The site to be covered on HycI, a hydrogenase maturation peptidase from a Thermoplasmatota archaeon, mixes nonpolar side chains with charged and polar ones. A binder has to bury the first kind without stripping water from the second and offering nothing in return. All structures and changes in affinity described here are computational predictions, and none comes from an assay.

The target sequence: MPDKLLLGVGNDIRGDDAVGEAVVREFDSKEWDTIDCGSVPENHITLIEEDLYELVVIVDAAHMELEPGEIRIVPRELLGVFTMSTHALPLSTVMDFLDKKVGEVFLIGIQPKDMSLKEGMTPELKKAKNKMIELLNSGRWRDIPKLKKK

The starting design, an 84-residue minibinder: MKAKFEFFGIEVDFSEVGDNVGEFVANILDSLIEQGFSESERLRYLNVQLMMLELNKDEIDEEVFEELKKELKPYIKELREEMR

Folding the sequences together gives this model.
């Protein structure tokens, strides 16, 4: 049984807002379980049993005032400063809930370029998706820079 | 009392559960149906309420908290299966 869980959050009819879902859909590893949450992570996490996972990583598009395709670990305290994907429930609440169930919870944001209503991601976000998958497979995702205040 | 949570304009006060937890939970579901909530909206509502309950479990008697979880989870599972 994998002790790591990858959650993809986003909306695949909103251009680059699909990136979290795309990472999850294309990432295949024996070390991780994966869930494509779409825009409603709350529908996928409430039945997670305590201590089932040591680690949860959430991938989502995030407006971080960076160049398109940039990838950052987003500290909890910066969620209110930058715009995440639109959700009915704030990701900070989702992460607080997961903190009670698992050992570590990380949010990885990927800077989008175009989130207009259409299917398909920009080339920059397709490259970022592939890089994110590579980092997950190699275990080097922990070396992703943390997002900082300006 | 910090066990009162609103979502979709509907508030639930878990400090008012009383002796019959099953009836309390069933009344939540009946209220959602009476107000015209779809299966999708009911699923999201119940998941949010369960999350808020877990986040604030220190505000609720431990035995009542555990019974609320036991009563809510089957409804959530049923709704997830019906939406497949």
């Amino acid at each position: 049984m994998p002790d790591k869980l990858l959650l993809g959050v986003g909306n695949d009819i909103r251009g680059d807002d699909a990136v979290g879902e795309a990472v999850v859909r294309e990432f295949d590893s024996k070390e991780w379980d994966t869930i494509d949450c779409g825009s409603v992570p709350e529908n996928h996490i409430t039945l997670i049993e305590e201590d089932l996972y040591e680690l949860v990583v959430i991938v989502d598009a995030a407006h971080m005032e960076l160049e398109p395709g940039e990838i950052r670990i987003v500290p909890r305290e910066l969620l209110g400063v930058f715009t995440m994907s639109t959700h009915a429930l704030p990701l900070s609440t989702v992460m607080d809930f997961l903190d009670k169930k698992v050992g570590e919870v990380f949010l990885i944001g990927i800077q989008p370029k175009d989130m207009s209503l259409k299917e398909g991601m920009t080339p920059e976000l397709k490259k970022a998706k592939n890089k994110m998958i590579e980092l997950l497979n190699s275990g080097r995702w922990r070396d992703i820079p943390k997002l900082k205040k300006k | 009392m910090k066990a009162k949570f609103e979502f979709f304009g509907i508030e639930v006060d878990f400090s008012e559960v009383g002796d019959n937890v099953g009836e309390f939970v069933a009344n939540i579901l009946d209220s959602l149906i009476e107000q015209g909530f779809s299966e999708s909206e009911r699923l999201r509502y119940l998941n949010v309420q369960l999350m808020m309950l877990e986040l604030n479990k220190d505000e609720i008697d431990e035995e009542v908290f555990e019974e609320l979880k036991k009563e809510l989870k089957p409804y959530i599972k049923e709704l997830r299966e019906e939406m497949r």

The target presents E42, N43, T93, D96, F97, K100 and K101 on helices, and V40, I45, T46, L47, A88 and L89 on loops. The binder lays its second helix across this surface, while its third helix rests against the target's L47. Every replacement is made in the binder, and each trial is compared with the reference, the best design so far, which at first is the starting design.

The first trial is V48W, and predicted affinity decreases. Valine at this position on the second helix sits against the target's E42 and L89, whereas tryptophan finds no lasting contact. The indole is probably too large for the space that valine fills.

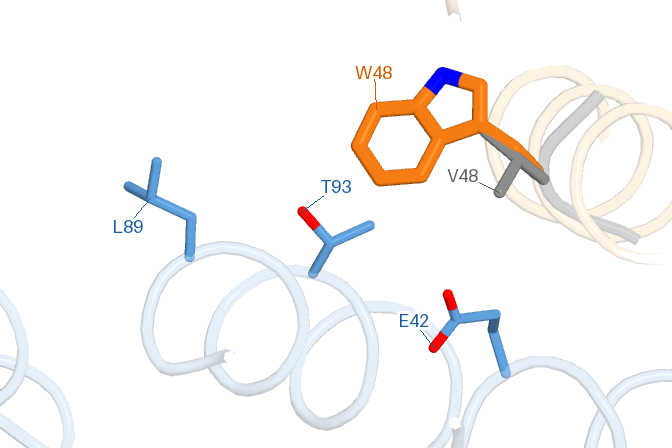
V48W beside the target's E42, L89 and T93, with the old side chain gray, the new one orange and target residues blue, as in all the close-ups. Only one of the repeated predictions is pictured each time, with dashes for its possible hydrogen bonds; the text follows the consensus of the predictions, so the two can differ.

With R80T, on the third helix, predicted affinity increases. The arginine lies against the target's L47, and the shorter threonine makes no steady contact, so the contacts do not explain the gain. Removing a long, charged side chain from beside a leucine may help. The design with T80 becomes the reference.

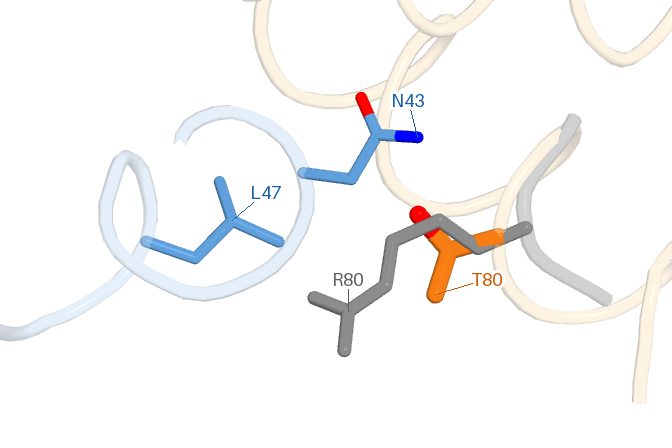
R80T with the target's N43 and L47.

The next trial combines L50T and M51Y on the second helix, and predicted affinity decreases sharply. L50 only grazes the target's T46, but M51 reaches E42, I45, T46, L89, T93, V94 and F97. The variant cannot be placed on the target with confidence. A rigid tyrosine may not fit where methionine can bend, though the two replacements cannot be judged separately.

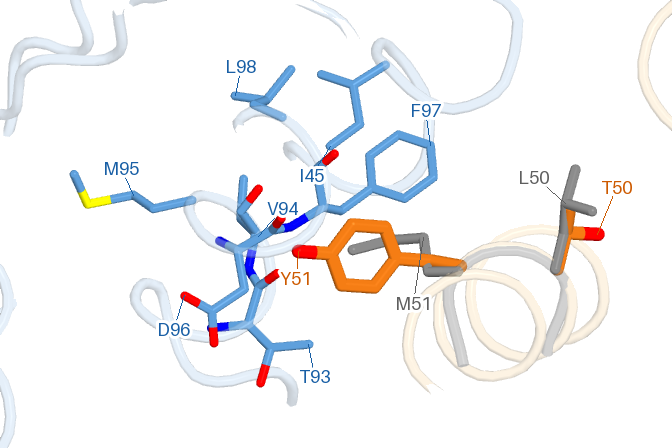
M51Y and L50T laid onto the earlier design's pose, with the target's I45, T93, V94, M95, D96, F97 and L98.

N47S brings a large decrease in predicted affinity. The binder's N47, on the second helix, hydrogen-bonds to the target's N43 and T46 and lies against E42. Serine only brushes these residues. It is polar too, but apparently too short to reach the amide's partners.

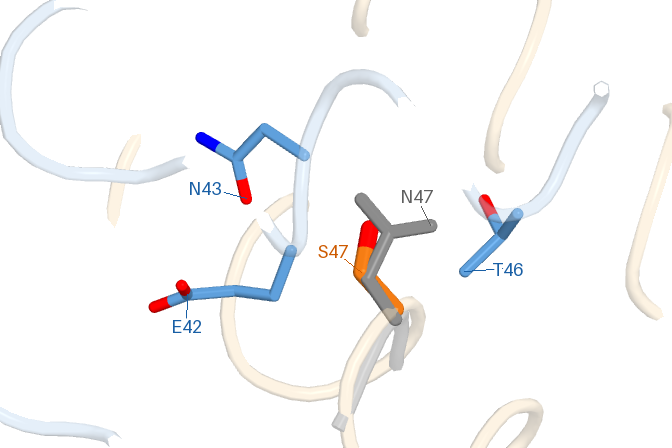
N47S with the target's E42, N43 and T46.

For E54L, further along the same helix, predicted affinity decreases steeply. The glutamate rests on the target's F97 and forms a salt bridge with K101, and with leucine there is no reliable model of the complex. Leucine could in principle cover the aromatic ring but cannot pair with a lysine, which suggests that the charge matters.

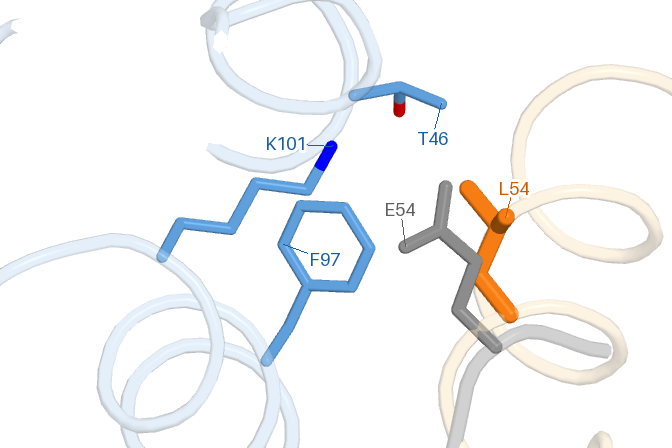
E54L with the target's T46, F97 and K101.

When L43F and M52A are made together on the second helix, predicted affinity decreases. Phenylalanine keeps the leucine's contact with the target's N43, while alanine gives up the methionine's faint touch on T93. Elsewhere the binder's L50 settles against T46, but its V48 leaves E42 and L89, and its F7, on the first strand, leaves A88. This looks like a small shift in how the binder sits, and either replacement could be responsible.

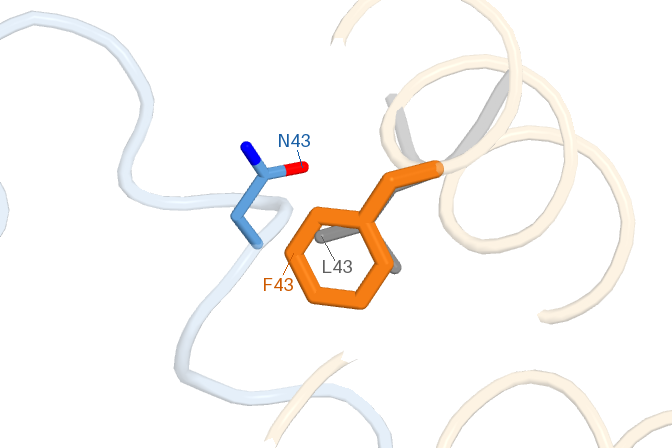
L43F with the target's N43.

Predicted affinity decreases greatly with L55Q. This second-helix leucine lies against the target's D96, F97 and K100. Glutamine stays on D96 and F97 and adds a hydrogen bond to the backbone of T93, but loses K100. The new bond evidently does not pay for putting a polar amide where a hydrocarbon covered F97.

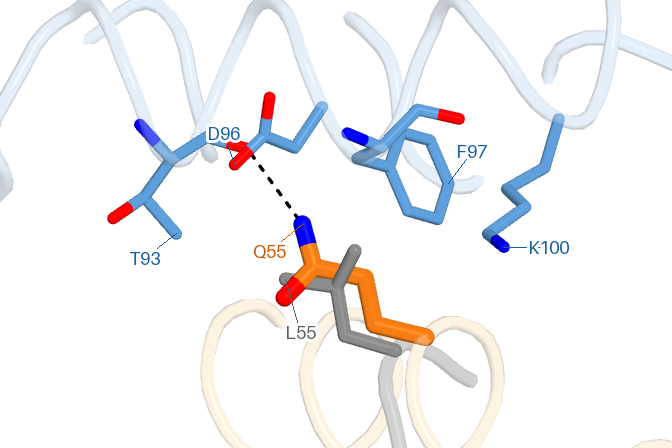
L55Q with the target's T93, D96, F97 and K100.

The trial of I76L, on the third helix, ends with a decrease in predicted affinity. Isoleucine sits against the target's L47, whereas leucine loses that contact and only skims T46. The two side chains are isomers, so the position of the branch probably decides whether L47 is met.

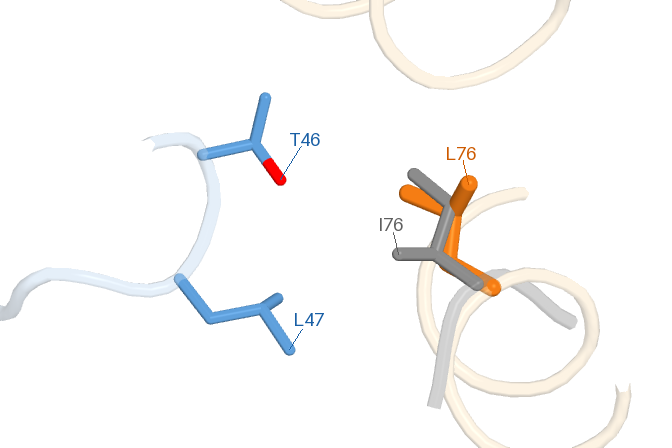
I76L with the target's T46 and L47.

With M51I, predicted affinity increases. Isoleucine keeps the methionine's contacts with the target's E42, I45, T46 and F97 but falls short of L89, T93 and V94. The binder's L50 now rests on T46, and its V48 loses L89. A compact hydrophobic side chain with less freedom to lose on binding may suit this spot better than one with a longer reach. I51 joins T80 in the reference.

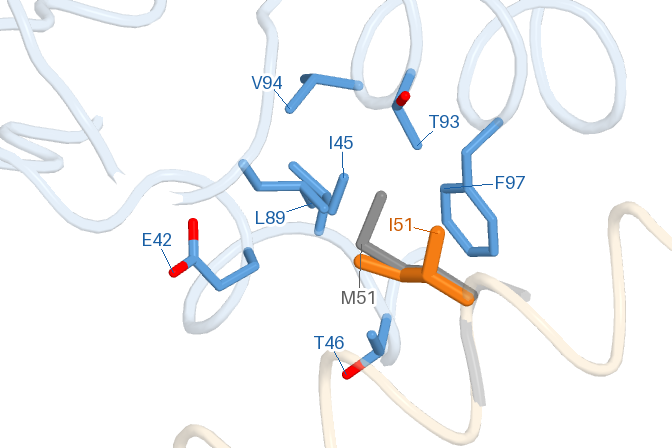
M51I with the target's E42, I45, T46, L89, T93, V94 and F97.

N47E causes a large decrease in predicted affinity. The asparagine's hydrogen bonds to the target's N43 and T46 are at stake, and the variant has no dependable binding pose. Glutamate is longer, cannot donate a hydrogen bond from its side chain, and would bring a negative charge close to the target's E42, any of which could contribute.

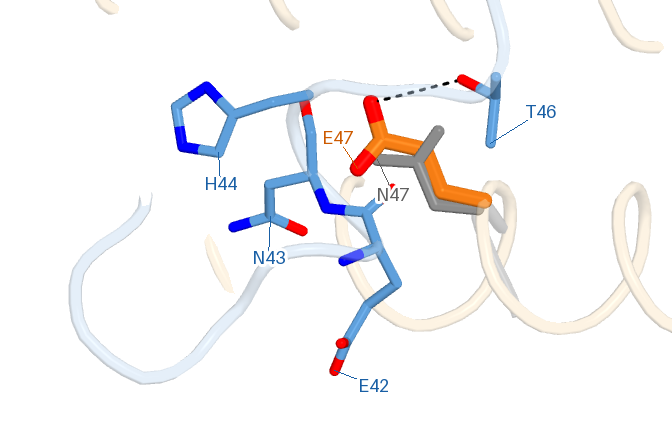
N47E with the target's E42, N43, H44 and T46.

N47S is tried again, now alongside I51, and predicted affinity decreases, though less severely than before. Serine again loses the hydrogen bonds to the target's N43 and T46 and makes only glancing contact with them and with E42. Insufficient reach is the likely problem in both backgrounds.

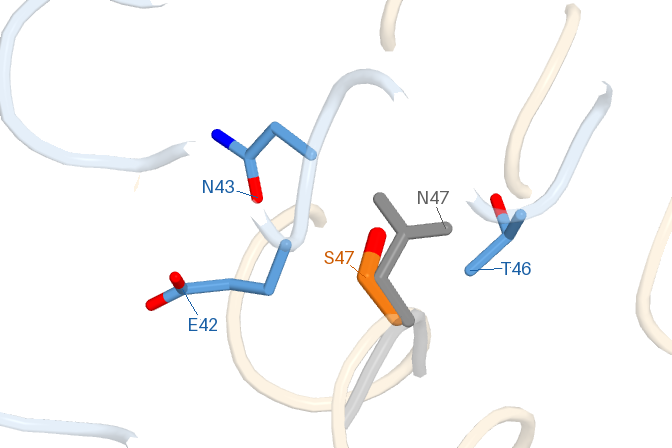
N47S with the target's E42, N43 and T46.

Under I76M, predicted affinity decreases. Like leucine, methionine leaves the target's L47 and just brushes T46. The binder's K73 is no longer close to the like charge of the target's K101, but any relief is not enough. Hydrophobicity alone seems insufficient at 76, where only isoleucine has the shape to meet L47.

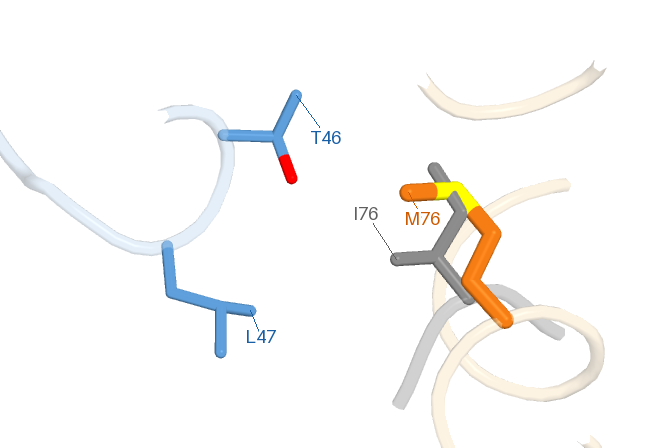
I76M with the target's T46 and L47.

Predicted affinity decreases sharply for I51P. Isoleucine fits against the target's E42, I45, T46 and F97, while the proline variant yields no trustworthy complex. Proline offers less side chain to bury and lacks the backbone NH that a helix needs, so it probably disturbs the main binding helix as well.

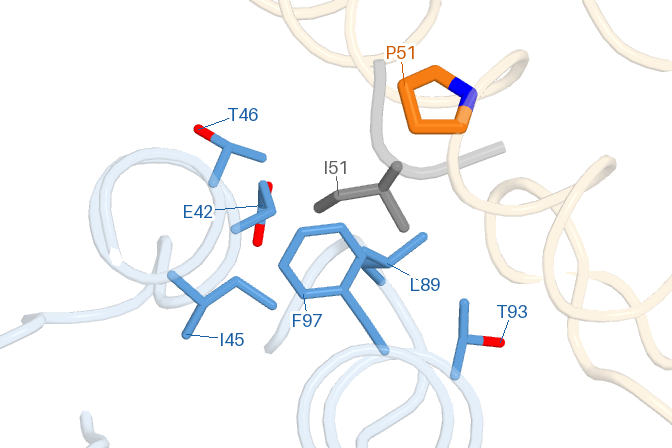
I51P with the target's E42, I45, T46, L89, T93 and F97.

I51Q gives a large decrease in predicted affinity, and again the binder's placement is uncertain. Glutamine is comfortable in helices and close to methionine in size, so polarity is the likelier cause. Its amide would have to shed water to sit between the target's I45 and F97.

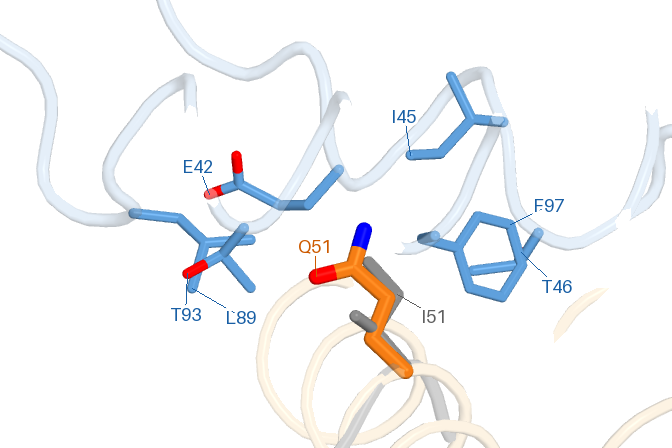
I51Q laid onto the earlier design's pose, with the target's E42, I45, T46, L89, T93 and F97.

With N47Q, predicted affinity decreases steeply. Glutamine still lies against the target's E42, N43 and T46 and hydrogen-bonds to T46 and to the backbone of N43, although the binder's L43 loses its contact with N43. So similar a set of contacts hardly explains so large an effect. The extra methylene may force a strained geometry, which together with the serine results would point to a narrow tolerance for length.

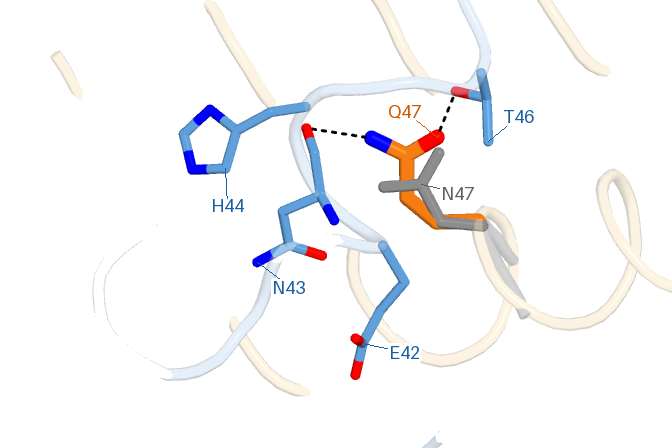
N47Q with the target's E42, N43, H44 and T46.

L50P produces a large decrease in predicted affinity. In the reference this leucine rests on the target's T46, and with proline no pose is convincing. The lost contact is a modest one, so the likelier cause is distortion of the helix between the binder's N47 and I51.

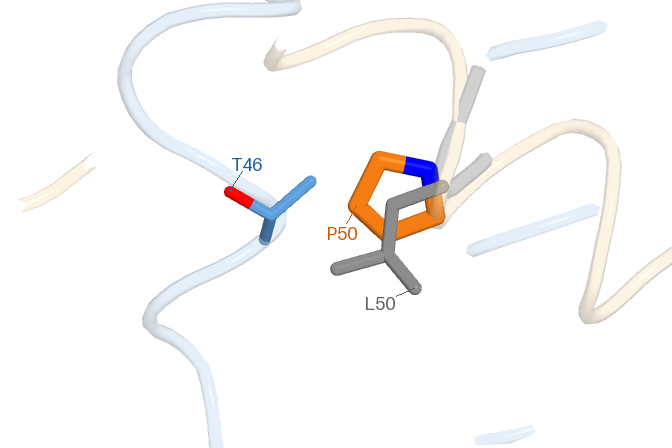
L50P with the target's T46.

Pairing R44N with K57E, both on the second helix, increases predicted affinity. R44 lies against the target's V40 and E42 and forms a salt bridge with E42, and asparagine trades these for hydrogen bonds to E42 and N43. K57 has no steady partner, whereas glutamate forms a salt bridge with the target's K100. Meanwhile the binder's L43 loses N43 and its L55 loses K100. Both new interactions are chemically reasonable, but neither replacement is tested alone, so the gain belongs to the pair. Both are carried into the reference.

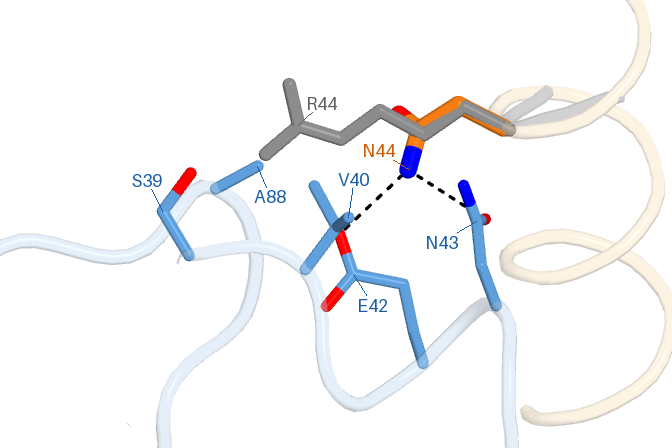
R44N with the target's S39, V40, E42, N43 and A88.

That design is the best of the run. It carries R44N, M51I, K57E and R80T, its interface is modelled with confidence, and its predicted affinity is far higher than that of the starting design.

The final sequence: MKAKFEFFGIEVDFSEVGDNVGEFVANILDSLIEQGFSESERLNYLNVQLIMLELNEDEIDEEVFEELKKELKPYIKELTEEMR

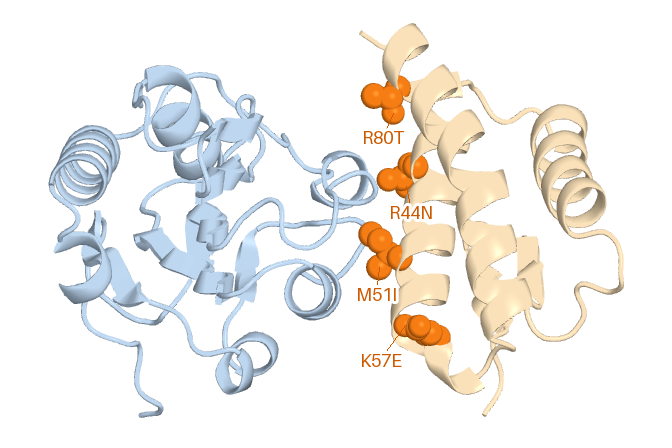
The whole final complex, with the target pale blue, the binder pale orange and the side chains that differ from the start as orange spheres.

Against this target, the predictions favor a helix with a nonpolar middle and polar partners toward either end. Binder position 51 takes a hydrophobic side chain, isoleucine better than methionine, against the target's I45 and F97 and, in the final model, L89. Around it, a small valine at 48 meets E42 and L89, leucine at 50 meets T46, and leucine at 55 helps cover F97. Toward one end, position 47 needs asparagine to hydrogen-bond with N43 and T46. Toward the other, glutamate at 54 pairs with K101. Asparagine at 44, bonding to E42 and N43, and glutamate at 57, pairing with K100, are favored in combination. On the third helix, isoleucine at 76 is preferred against the target's L47, and threonine at 80 does better than arginine without a steady contact of its own.

The same predictions argue against tryptophan at 48, glutamine at 51 or 55, loss of the acid at 54, and proline within the binding helix. They also warn against assuming that a near match will do, since neither glutamine for the binder's N47 nor leucine for its I76 preserves predicted affinity.